The target was bacterial D-3-phosphoglycerate dehydrogenase.

Target sequence: MVKVSLQKDKIKFLLLEGVHQSAVDNLKAAGYTNIEYHKSALSDEELKEAIKDARFVGIRSRTHLTEEIFAAAEKLVAVGCFCIGTNQVDLDAAAKRGIPVFNAPFSNTRSVAEMVLGQLLLLLRRIPEANMQAHRGIWEKQAKGCFEARGKRLGIVGYGHIGTQLGILAEGIGMNVFFYDIENKLPLGNATQVRSLTELLNMSDVVSLHVPETPSTKNMFAKEQFDRMKPGSIFINASRGTVVDIPSLAEALESKHLSGAAVDVFPSEPAANNDPNDPFISELIKFDNVILTPHIWGLD

Starting minibinder sequence: HKRRRLMKILITYRAGEFQAELSIAVEADDDDEDDVEAFFERIAKERKEEWGKEIVAPMKGDGSVEIEITVERL

Folding the sequences together gives this model.
């Protein structure tokens, strides 16, 4: 089939649920002007009417694209889900019509990188302890053991989507970035790939994990790895709970070998919020210099 | 006059952080069956040439993203 390109002003883009303004800016920069933008989802009746002449529809999680909606969308050629999931879209209905349904499975990549940067800043300045003391009415004003990030070495374990973004951000605030990956990777910015995990651990002031869950990464950080970290260094895990042997981390914190940690993922996480029969339990709870969060750094 | 039958294919799209997978059936003749790689490259090229800028525009970041399209037999 030979297709004839339409003029850009005749190609309608329907953008729902407040799809990020950058999408509108990108369209205008590329010369597309036929844009119908809504901050919310539309009702089924409104959606059927609006999508009739749309070539592209951008949605998030609240708009449901059903068989009935696809039947009305006679000009539709692509769906963009500006979110991780596609469960709100009848993928069979789309496939019958040859319509690709895009999602952004790594759209939380920047959010995790930003959270890691924030956590390391708080830990370098001993904010978790100071915050808890101030809430308890304890006024302890001191700068002992507090550092700015400039000139500190950040060791990134796993140089993928999150690791590369973290490296760029950390360099931007003046950190020296080093990474270890089982594969040779192209360094971004002035980051340096090191040859071994031991080398990374020996040199880093802050170590952050960004590895997948695999048999080879299970308990990748145990007593030996924590012992190899610099005295007074900081440990951050927002990757997978099974990568860390929690008893070994707790021992390193108890001995004060590590000056602090931030952990968003755990080997055993409660299945539901606020279930009294399934509470959060961890050896890490007792440490005032540890930031514990309920697996939320990828939420935005 | 060549025989035609349906072939199930998977089309994979990548545009920066966005991706799509589309499983469809297409008509293939004896020449297409004899050189499947050329057939798939033609499908990918046609989709890239006709849809690449339109599909990518709302989903691109700084405007440097190119769409990648691959085809494989199911």
């Amino acid at each position: 089939m030979v297709k004839v390109s339409l003029q850009k002003d005749k190609i309608k883009f329907l953008l729902l649920e407040g799809v990020h303004q950058s999408a509108v800016d990108n369209l205008k920069a590329a010369g597309y002007t036929n844009i119908e933008y809504h901050k919310s989802a539309l009702s089924d009746e409104e959606l059927k009417e609006a999508i009739k002449d749309a070539r592209f529809v951008g949605i998030r999680s609240r708009t449901h694209l059903t068989e009935e909606i696809f039947a009305a969308a006679e000009k539709l050629v692509a769906v963009g889900c500006f979110c991780i999931g596609t469960n709100q879209v009848d993928l069979d209905a789309a496939a019958k019509r040859g319509i690709p349904v895009f999602n952004a499975p790594f759209s939380n990549t920047r959010s995790v990188a930003e959270m890691v940067l924030g956590q390391l800043l708080l830990l370098l300045r001993r904010i978790p302890e100071a915050n808890m003391q101030a809430h308890r009415g304890i006024w302890e004003k001191q700068a002992k053991g507090c550092f700015e990030a400039r000139g500190k070495r950040l060791g990134i374990v796993g140089y993928g989507h999150i690791g590369t973004q973290l490296g760029i951000l950390a360099e931007g605030i003046g950190m020296n970035v080093f990474f270890y990956d089982i594969e040779n990777k192209l360094p971004l910015g002035n980051a340096t790939q090191v040859r071994s995990l031991t080398e990374l651990l020996n040199m880093s002031d802050v170590v952050s994990l960004h590895v997948p869950e695999t048999p080879s990464t299970k308990n990748m950080f145990a007593k030996e790895q924590f012992d190899r970290m610099k005295p007074g260094s900081i440990f951050i895990n927002a990757s997978r709970g099974t990568v860390v042997d929690i008893p070994s981390l707790a021992e390193a914190l108890e001995s004060k070998h590590l000056s602090g940690a931030a952990v968003d993922v755990f080997p055993s996480e409660p299945a539901a919020n606020n279930d009294p029969n399934d509470p959060f339990i961890s050896e890490l709870i007792k440490f005032d210099n540890v930031i514990l969060t309920p697996h939320i750094w990828g939420l935005d | 006059h060549k025989r035609r039958r349906l072939m199930k294919i998977l089309i994979t799209y990548r545009a920066g952080e966005f991706q799509a997978e589309l499983s469809i059936a297409v008509e293939a003749d004896d020449d297409d069956e004899d050189d499947v790689e050329a057939f798939f490259e033609r499908i990918a090229k046609e989709r890239k040439e006709e849809w690449g800028k339109e599909i990518v525009a709302p989903m691109k970041g700084d405007g440097s993203v190119e769409i990648e399209i691959t085809v494989e037999r199911l």

All structures and outcomes below were computed predictions, and none was measured experimentally.

Carrying arginine 47 to serine, the binder was predicted to bind far more weakly than the starting design, which remained the reference. Arg47, in the binder's second helix, had only grazed target Gly98 and Pro100, yet the mutant could not be placed reliably on the target. Such light contacts did not explain the loss.

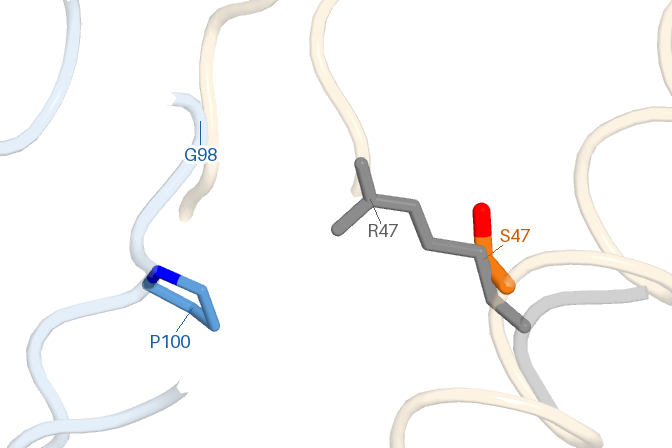
Arginine 47 to serine, overlaid on the reference pose near target Gly98 and Pro100, with the old side chain gray, the new one orange and target residues blue. The close-ups each come from a single predicted structure, whose polar contacts are dashed; the description keeps to bonds found in a majority of the models.

Glutamate 17 to leucine with glutamate 54 to phenylalanine was predicted to strongly disfavor complex formation. Binder Glu17, in a loop, had brushed target residues Asn103 to Ser107, while helical Glu54 had rested against target Ile11 and Tyr32. No dependable pose emerged, and neither mutation could be blamed separately.

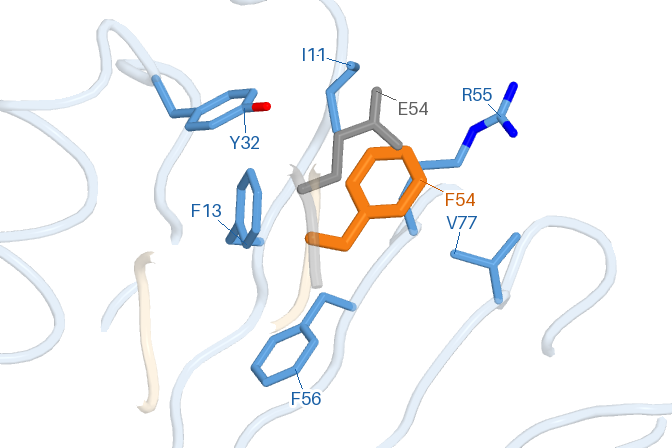
Glutamate 54 to phenylalanine, among target Ile11, Phe13, Tyr32, Arg55, Phe56 and Val77.

In the presence of phenylalanine 18 to histidine, modelled binding appeared greatly diminished. Phe18, on the binder's second strand, had nestled against target Phe82, Phe102, Asn103 and Ala104. The mutant had no clear binding mode, perhaps because a smaller, more polar ring suited this partly aromatic patch poorly.

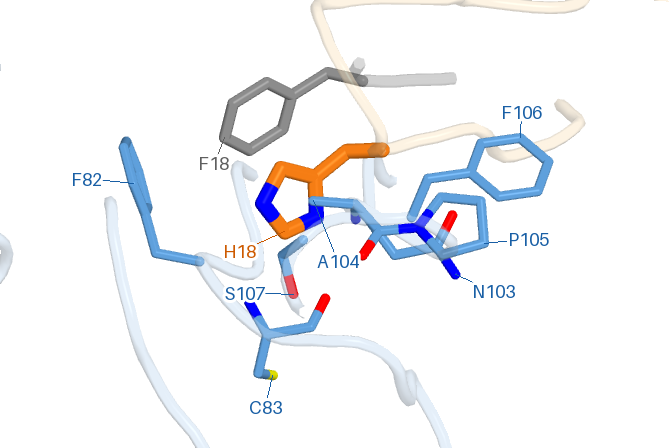
Phenylalanine 18 to histidine, overlaid on the reference pose near target Phe82, Asn103 and Ala104.

The next mutant combined phenylalanine 18 to tyrosine, glutamate 54 to tyrosine, isoleucine 55 to tryptophan and methionine 59 to histidine. The computed verdict was strongly destabilizing for binding. Binder Ile55 had contacted target Ala78 and Phe102, and binder Met59 had lain among target Phe56, Phe82 and Phe102. Added bulk and polarity may have disrupted this hydrophobic packing, but there was no trustworthy pose to check.

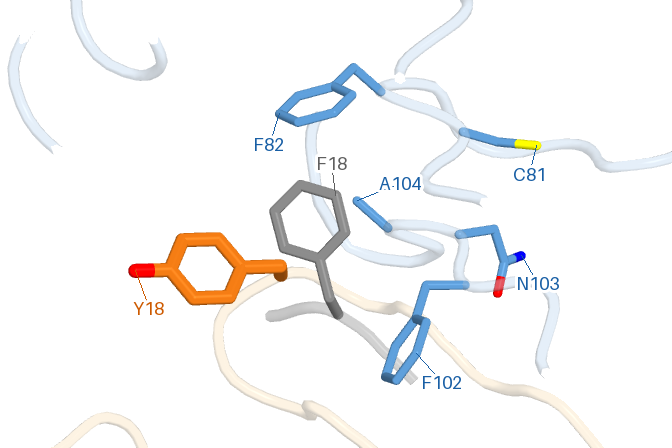
Phenylalanine 18 to tyrosine, overlaid on the reference pose near target Phe82, Phe102 and Ala104.

When serine 23 to proline was applied, predicted binding went up, and this mutant became the reference. Ser23, on the binder's second strand, had scarcely reached target Ala95, whereas proline packed against it. The nonpolar ring plausibly suited alanine's methyl group, and it may also have stiffened the binder's backbone.

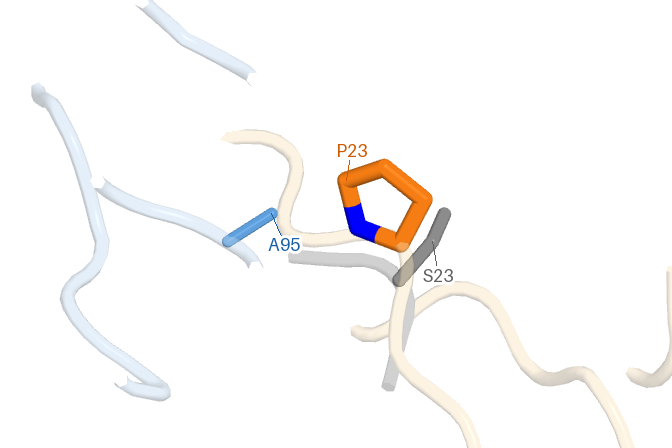
Serine 23 to proline, beside target Ala95.

The binder was changed by glutamine 19 to threonine, tryptophan 51 to methionine, glutamate 54 to isoleucine and lysine 60 to tryptophan. No net effect on predicted binding followed, and the reference stayed. Thr19 kept the hydrogen bond with target Asn103, which involved only backbone atoms. Met51 met target Val77 and Pro100, Ile54 traded target Tyr32 for Val77, and Trp60 lost a backbone hydrogen bond to target Asn26. Gains and losses may have cancelled.

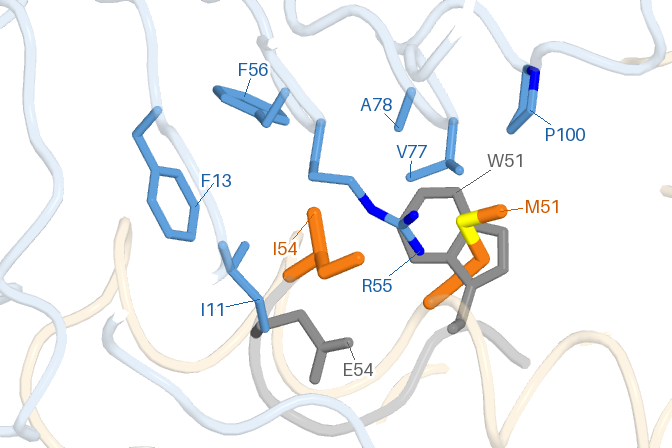
Glutamate 54 to isoleucine and tryptophan 51 to methionine, near target Ile11, Val77 and Pro100.

Carrying methionine 59 to leucine, the binder was expected to bind about as well as the reference, which was retained. Leucine touched the same target rings, Phe56, Phe82 and Phe102, suggesting that either hydrophobic side chain could serve. The backbone hydrogen bond to target Asn26 passed from binder Lys60 to Gly61.

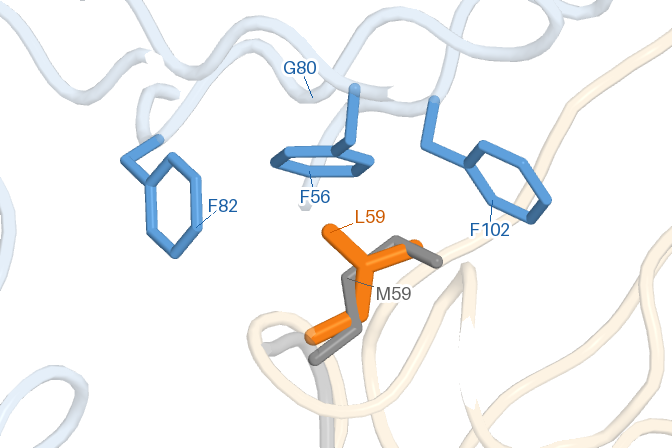
Methionine 59 to leucine, among target Phe56, Gly80, Phe82 and Phe102.

Together, alanine 20 to isoleucine, isoleucine 55 to valine, alanine 57 to serine and methionine 59 to phenylalanine were predicted to heavily disfavor complex formation. Binder Ala20 had sat against target Pro100, Val101 and Phe102, and binder Ala57 against target Tyr32. The mutant found no convincing placement. Crowding at binder positions 20 and 59 was one possible cause, though no mutation was isolated.

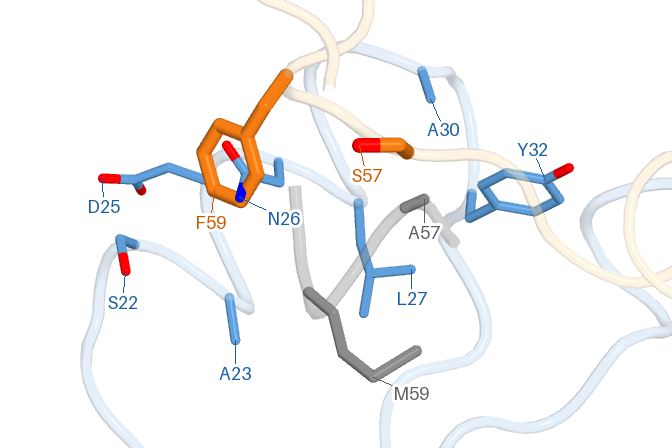
Methionine 59 to phenylalanine and alanine 57 to serine, overlaid on the reference pose near target Asn26, Leu27 and Tyr32.

With arginine 47 to aspartate and alanine 57 to valine present, computed binding appeared sharply diminished. Binder Arg47 had hydrogen-bonded to the backbone of target Gly98 in the reference, but the short, acidic aspartate made no lasting contact. Val57 met target Phe102 instead of Tyr32, and contacts with target Ile11 and Asn26 were lost. Taken with the serine mutant, this suggested that arginine's reach or charge mattered.

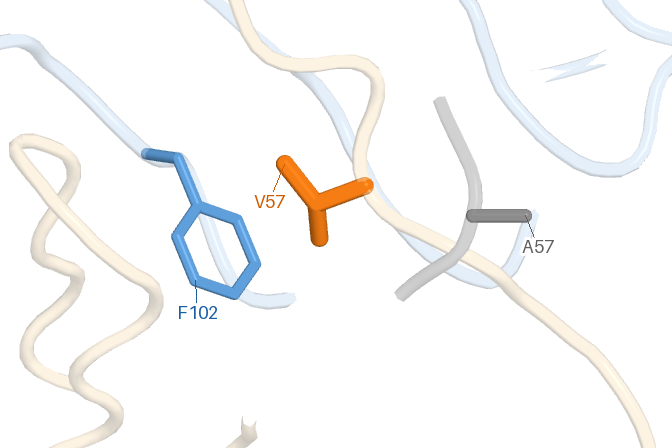
Alanine 57 to valine beside target Phe102, with the reference binder overlaid on the new pose.

Another mutant paired phenylalanine 18 to valine with lysine 53 to isoleucine. The predicted verdict was severely destabilizing for binding. Of Phe18's target partners, Val18 kept only Phe102. Binder Ile53 settled on target Ile11 and Tyr32, while binder Glu54 and Ala57 lost their hold there. New helix contacts with target Phe56 and Phe102 apparently could not compensate.

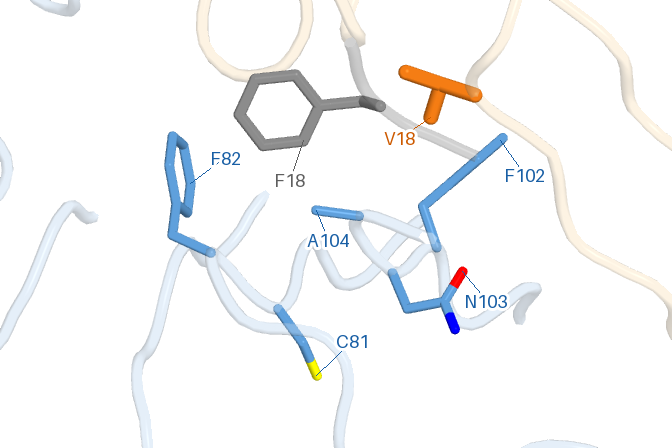
Phenylalanine 18 to valine, near target Phe82, Phe102, Asn103 and Ala104.

When tyrosine 13 to leucine, alanine 20 to leucine, leucine 22 to phenylalanine and glutamate 54 to leucine were applied, predicted binding fell steeply. Tyr13, on the binder's first strand, had covered target Pro100 and Phe102, and binder Leu22 had fitted against target Ala95, Gly98, Ile99 and Pro100. The mutant's pose was uncertain, but larger residues at positions 20 and 22 may have pushed the binder off this target loop.

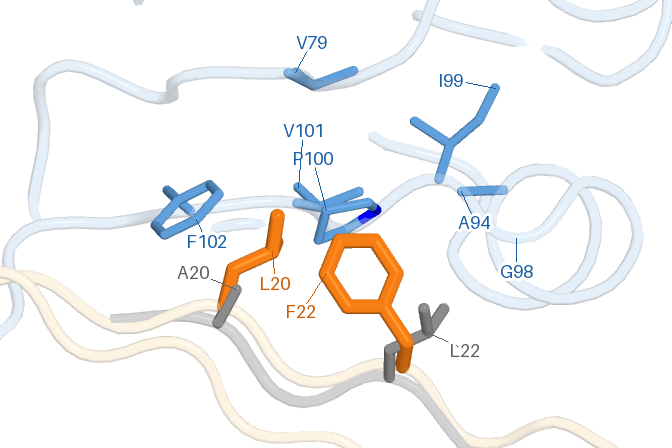
Leucine 22 to phenylalanine and alanine 20 to leucine, overlaid on the reference pose along target Gly98 to Phe102.

The binder was changed by glutamate 17 to lysine, leucine 22 to histidine, proline 23 to valine and isoleucine 55 to methionine. A large impairment of modelled binding followed. Binder Leu22 and Pro23 had both leaned on target Ala95, so replacing them may have loosened that edge of the interface. Without a reliable pose, the cause stayed open.

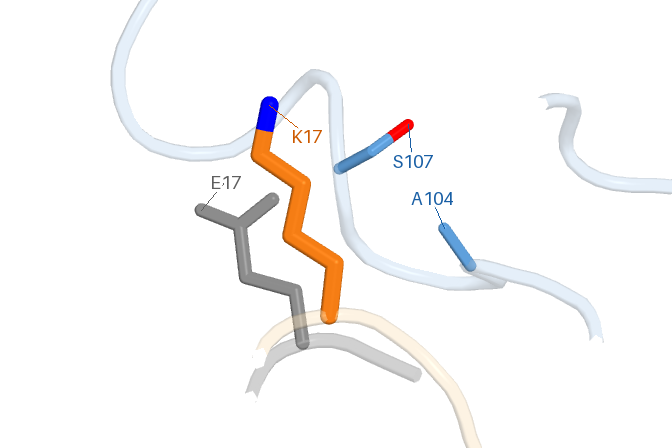
Glutamate 17 to lysine, overlaid on the reference pose near target Ala104 and Ser107.

Carrying glutamate 17 to arginine and glutamate 54 to leucine, the binder was predicted to bind more strongly and became the reference. Where Glu17 had made only glancing contact, Arg17 hydrogen-bonded to the backbone of target Leu186. Leu54 left target Tyr32, kept Ile11 and added Phe13, Arg55, Phe56 and Val77, a largely hydrophobic patch that plausibly suited leucine. Either mutation, or both, could have supplied the gain.

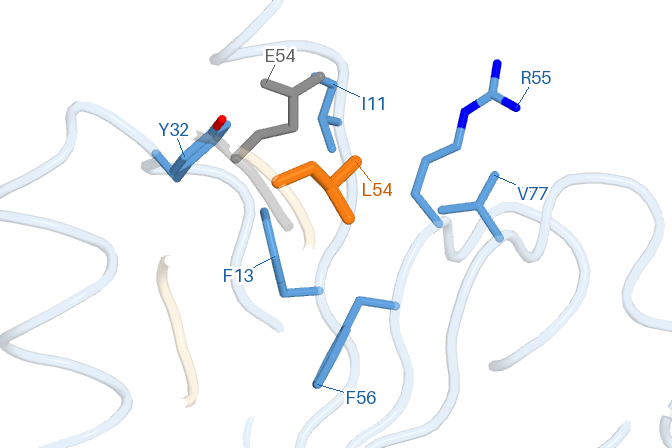
Glutamate 54 to leucine, among target Ile11, Phe13, Tyr32, Arg55, Phe56 and Val77.

Leucine 22 to lysine, tryptophan 51 to histidine, isoleucine 55 to threonine and methionine 59 to valine were together expected to greatly disfavor complex formation. The original residues had all packed against the target, binder Trp51 doing so at target Arg55 and Val77. No credible complex was modelled, possibly because more polar or shorter side chains stripped away hydrophobic contact.

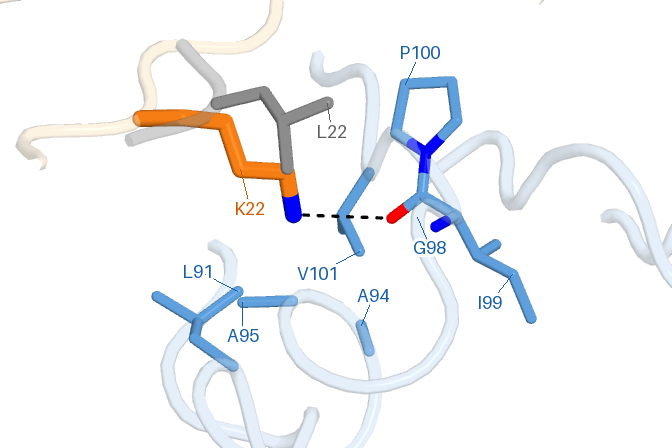
Leucine 22 to lysine, near target Ala95, Gly98, Ile99 and Pro100.

In the presence of phenylalanine 18 to isoleucine, predicted binding appeared much diminished. Binder Phe18 had reached target Phe82, Phe102, Asn103, Ala104 and Leu186, whereas isoleucine retained only Ala104. Binder Leu54 also exchanged target Arg55 and Val77 for Tyr32. This single mutation suggested that hydrophobicity alone could not replace the flat ring.

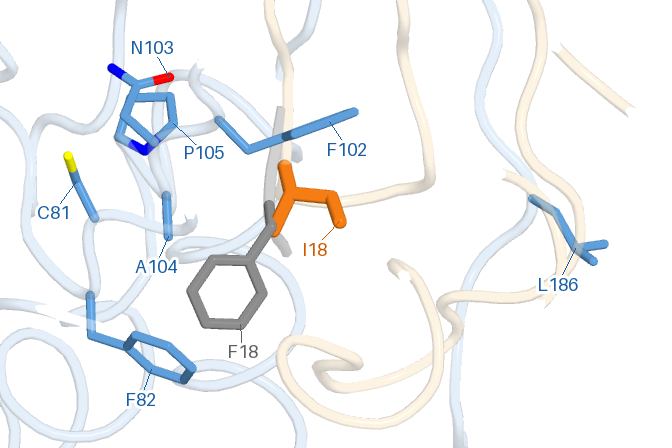
Phenylalanine 18 to isoleucine, near target Phe82, Phe102, Ala104 and Leu186.

A further mutant comprised leucine 54 to glutamate, proline 58 to phenylalanine, methionine 59 to leucine and lysine 60 to phenylalanine. The computed verdict was stabilizing for binding, and it became the reference. Binder Pro58 had touched target Phe13, Leu27 and Phe56. In a shifted pose, Phe58 reached across target Phe13, Leu15, Phe56, Val57, Gly58, Val79, Gly80 and Phe82, and the backbone of binder Leu59 hydrogen-bonded to target His20. The restored Glu54 kept only target Phe56, and Phe60 lost the bond to target Asn26. Filling a hydrophobic surface with Phe58 was a plausible source of the gain, but that mutation was never tried alone.

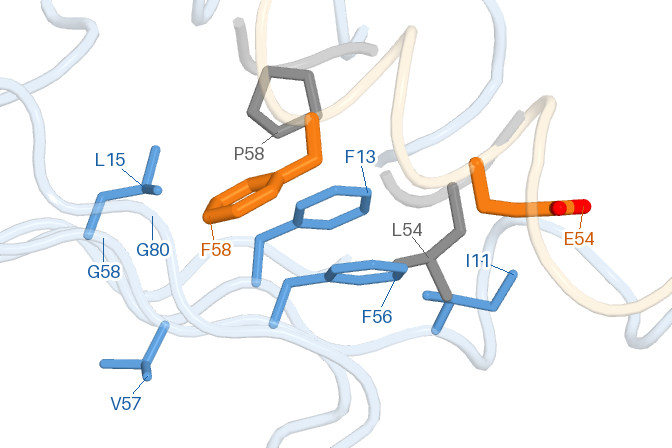
Proline 58 to phenylalanine and leucine 54 to glutamate, near target Ile11, Phe13, Leu15, Phe56 and Gly80.

When tyrosine 13 to isoleucine, phenylalanine 18 to asparagine, alanine 20 to methionine and glycine 61 to leucine were applied, predicted binding dropped sharply. Binder Ile13 and Met20 kept their predecessors' partners, but Asn18 merely skimmed target Phe106, and Leu61 found no stable partner. The pose moved, and binder Gln19 lost its backbone bond with target Asn103. The loss was consistent with the other Phe18 mutants.

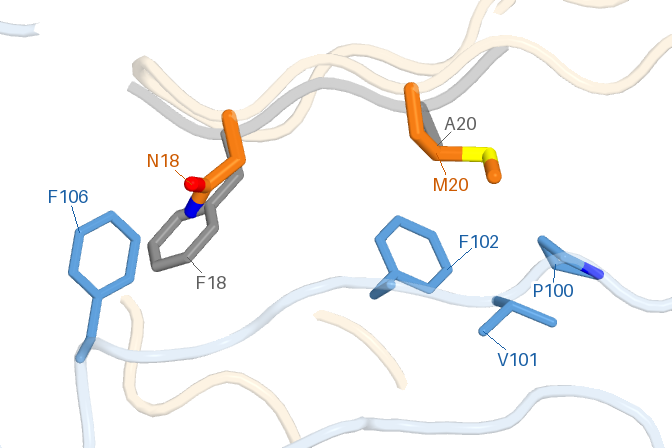
Phenylalanine 18 to asparagine and alanine 20 to methionine near target Pro100, Val101, Phe102 and Phe106, with the reference binder overlaid on the new pose.

The best design carried Arg17, Pro23, Phe58, Leu59 and Phe60, with position 54 back at glutamate. It had a confidently modelled interface and was predicted to bind far better than the start.

Final sequence: HKRRRLMKILITYRAGRFQAELPIAVEADDDDEDDVEAFFERIAKERKEEWGKEIVAFLFGDGSVEIEITVERL

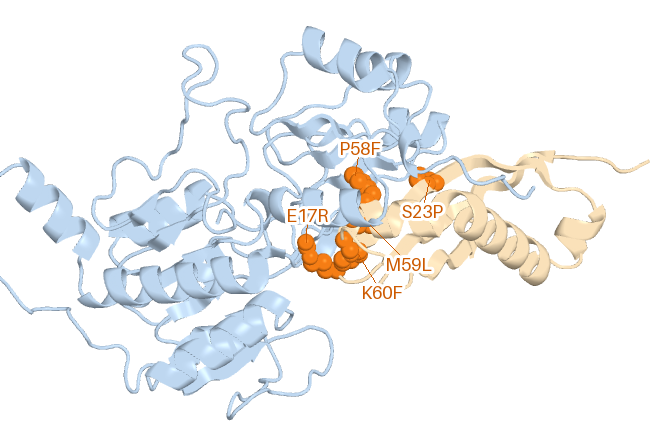
The final complex, with the target pale blue, the binder pale orange and side chains that differ from the start as orange spheres.

Overall, the predictions favored a binder that covered target Phe56, Phe82 and Phe102 with nonpolar side chains. On the binder's second strand, they most clearly favored phenylalanine at position 18, along with proline at 23 against target Ala95. Binder Tyr13, Ala20 and Leu22 lined the target loop around Pro100, though none was varied alone, and binder position 19 supplied a backbone bond to target Asn103. On the binder's helix, they favored arginine at 47, methionine or leucine at 59 and, on evidence from a combined mutant only, phenylalanine at 58. The same caveat applied to arginine at loop position 17, while binder positions 54 and 60 accepted several side chains. The predictions argued against replacing binder Phe18 or Arg47 and, less certainly, against enlarging Ala20 or putting polar residues at binder positions 22, 55 and 59.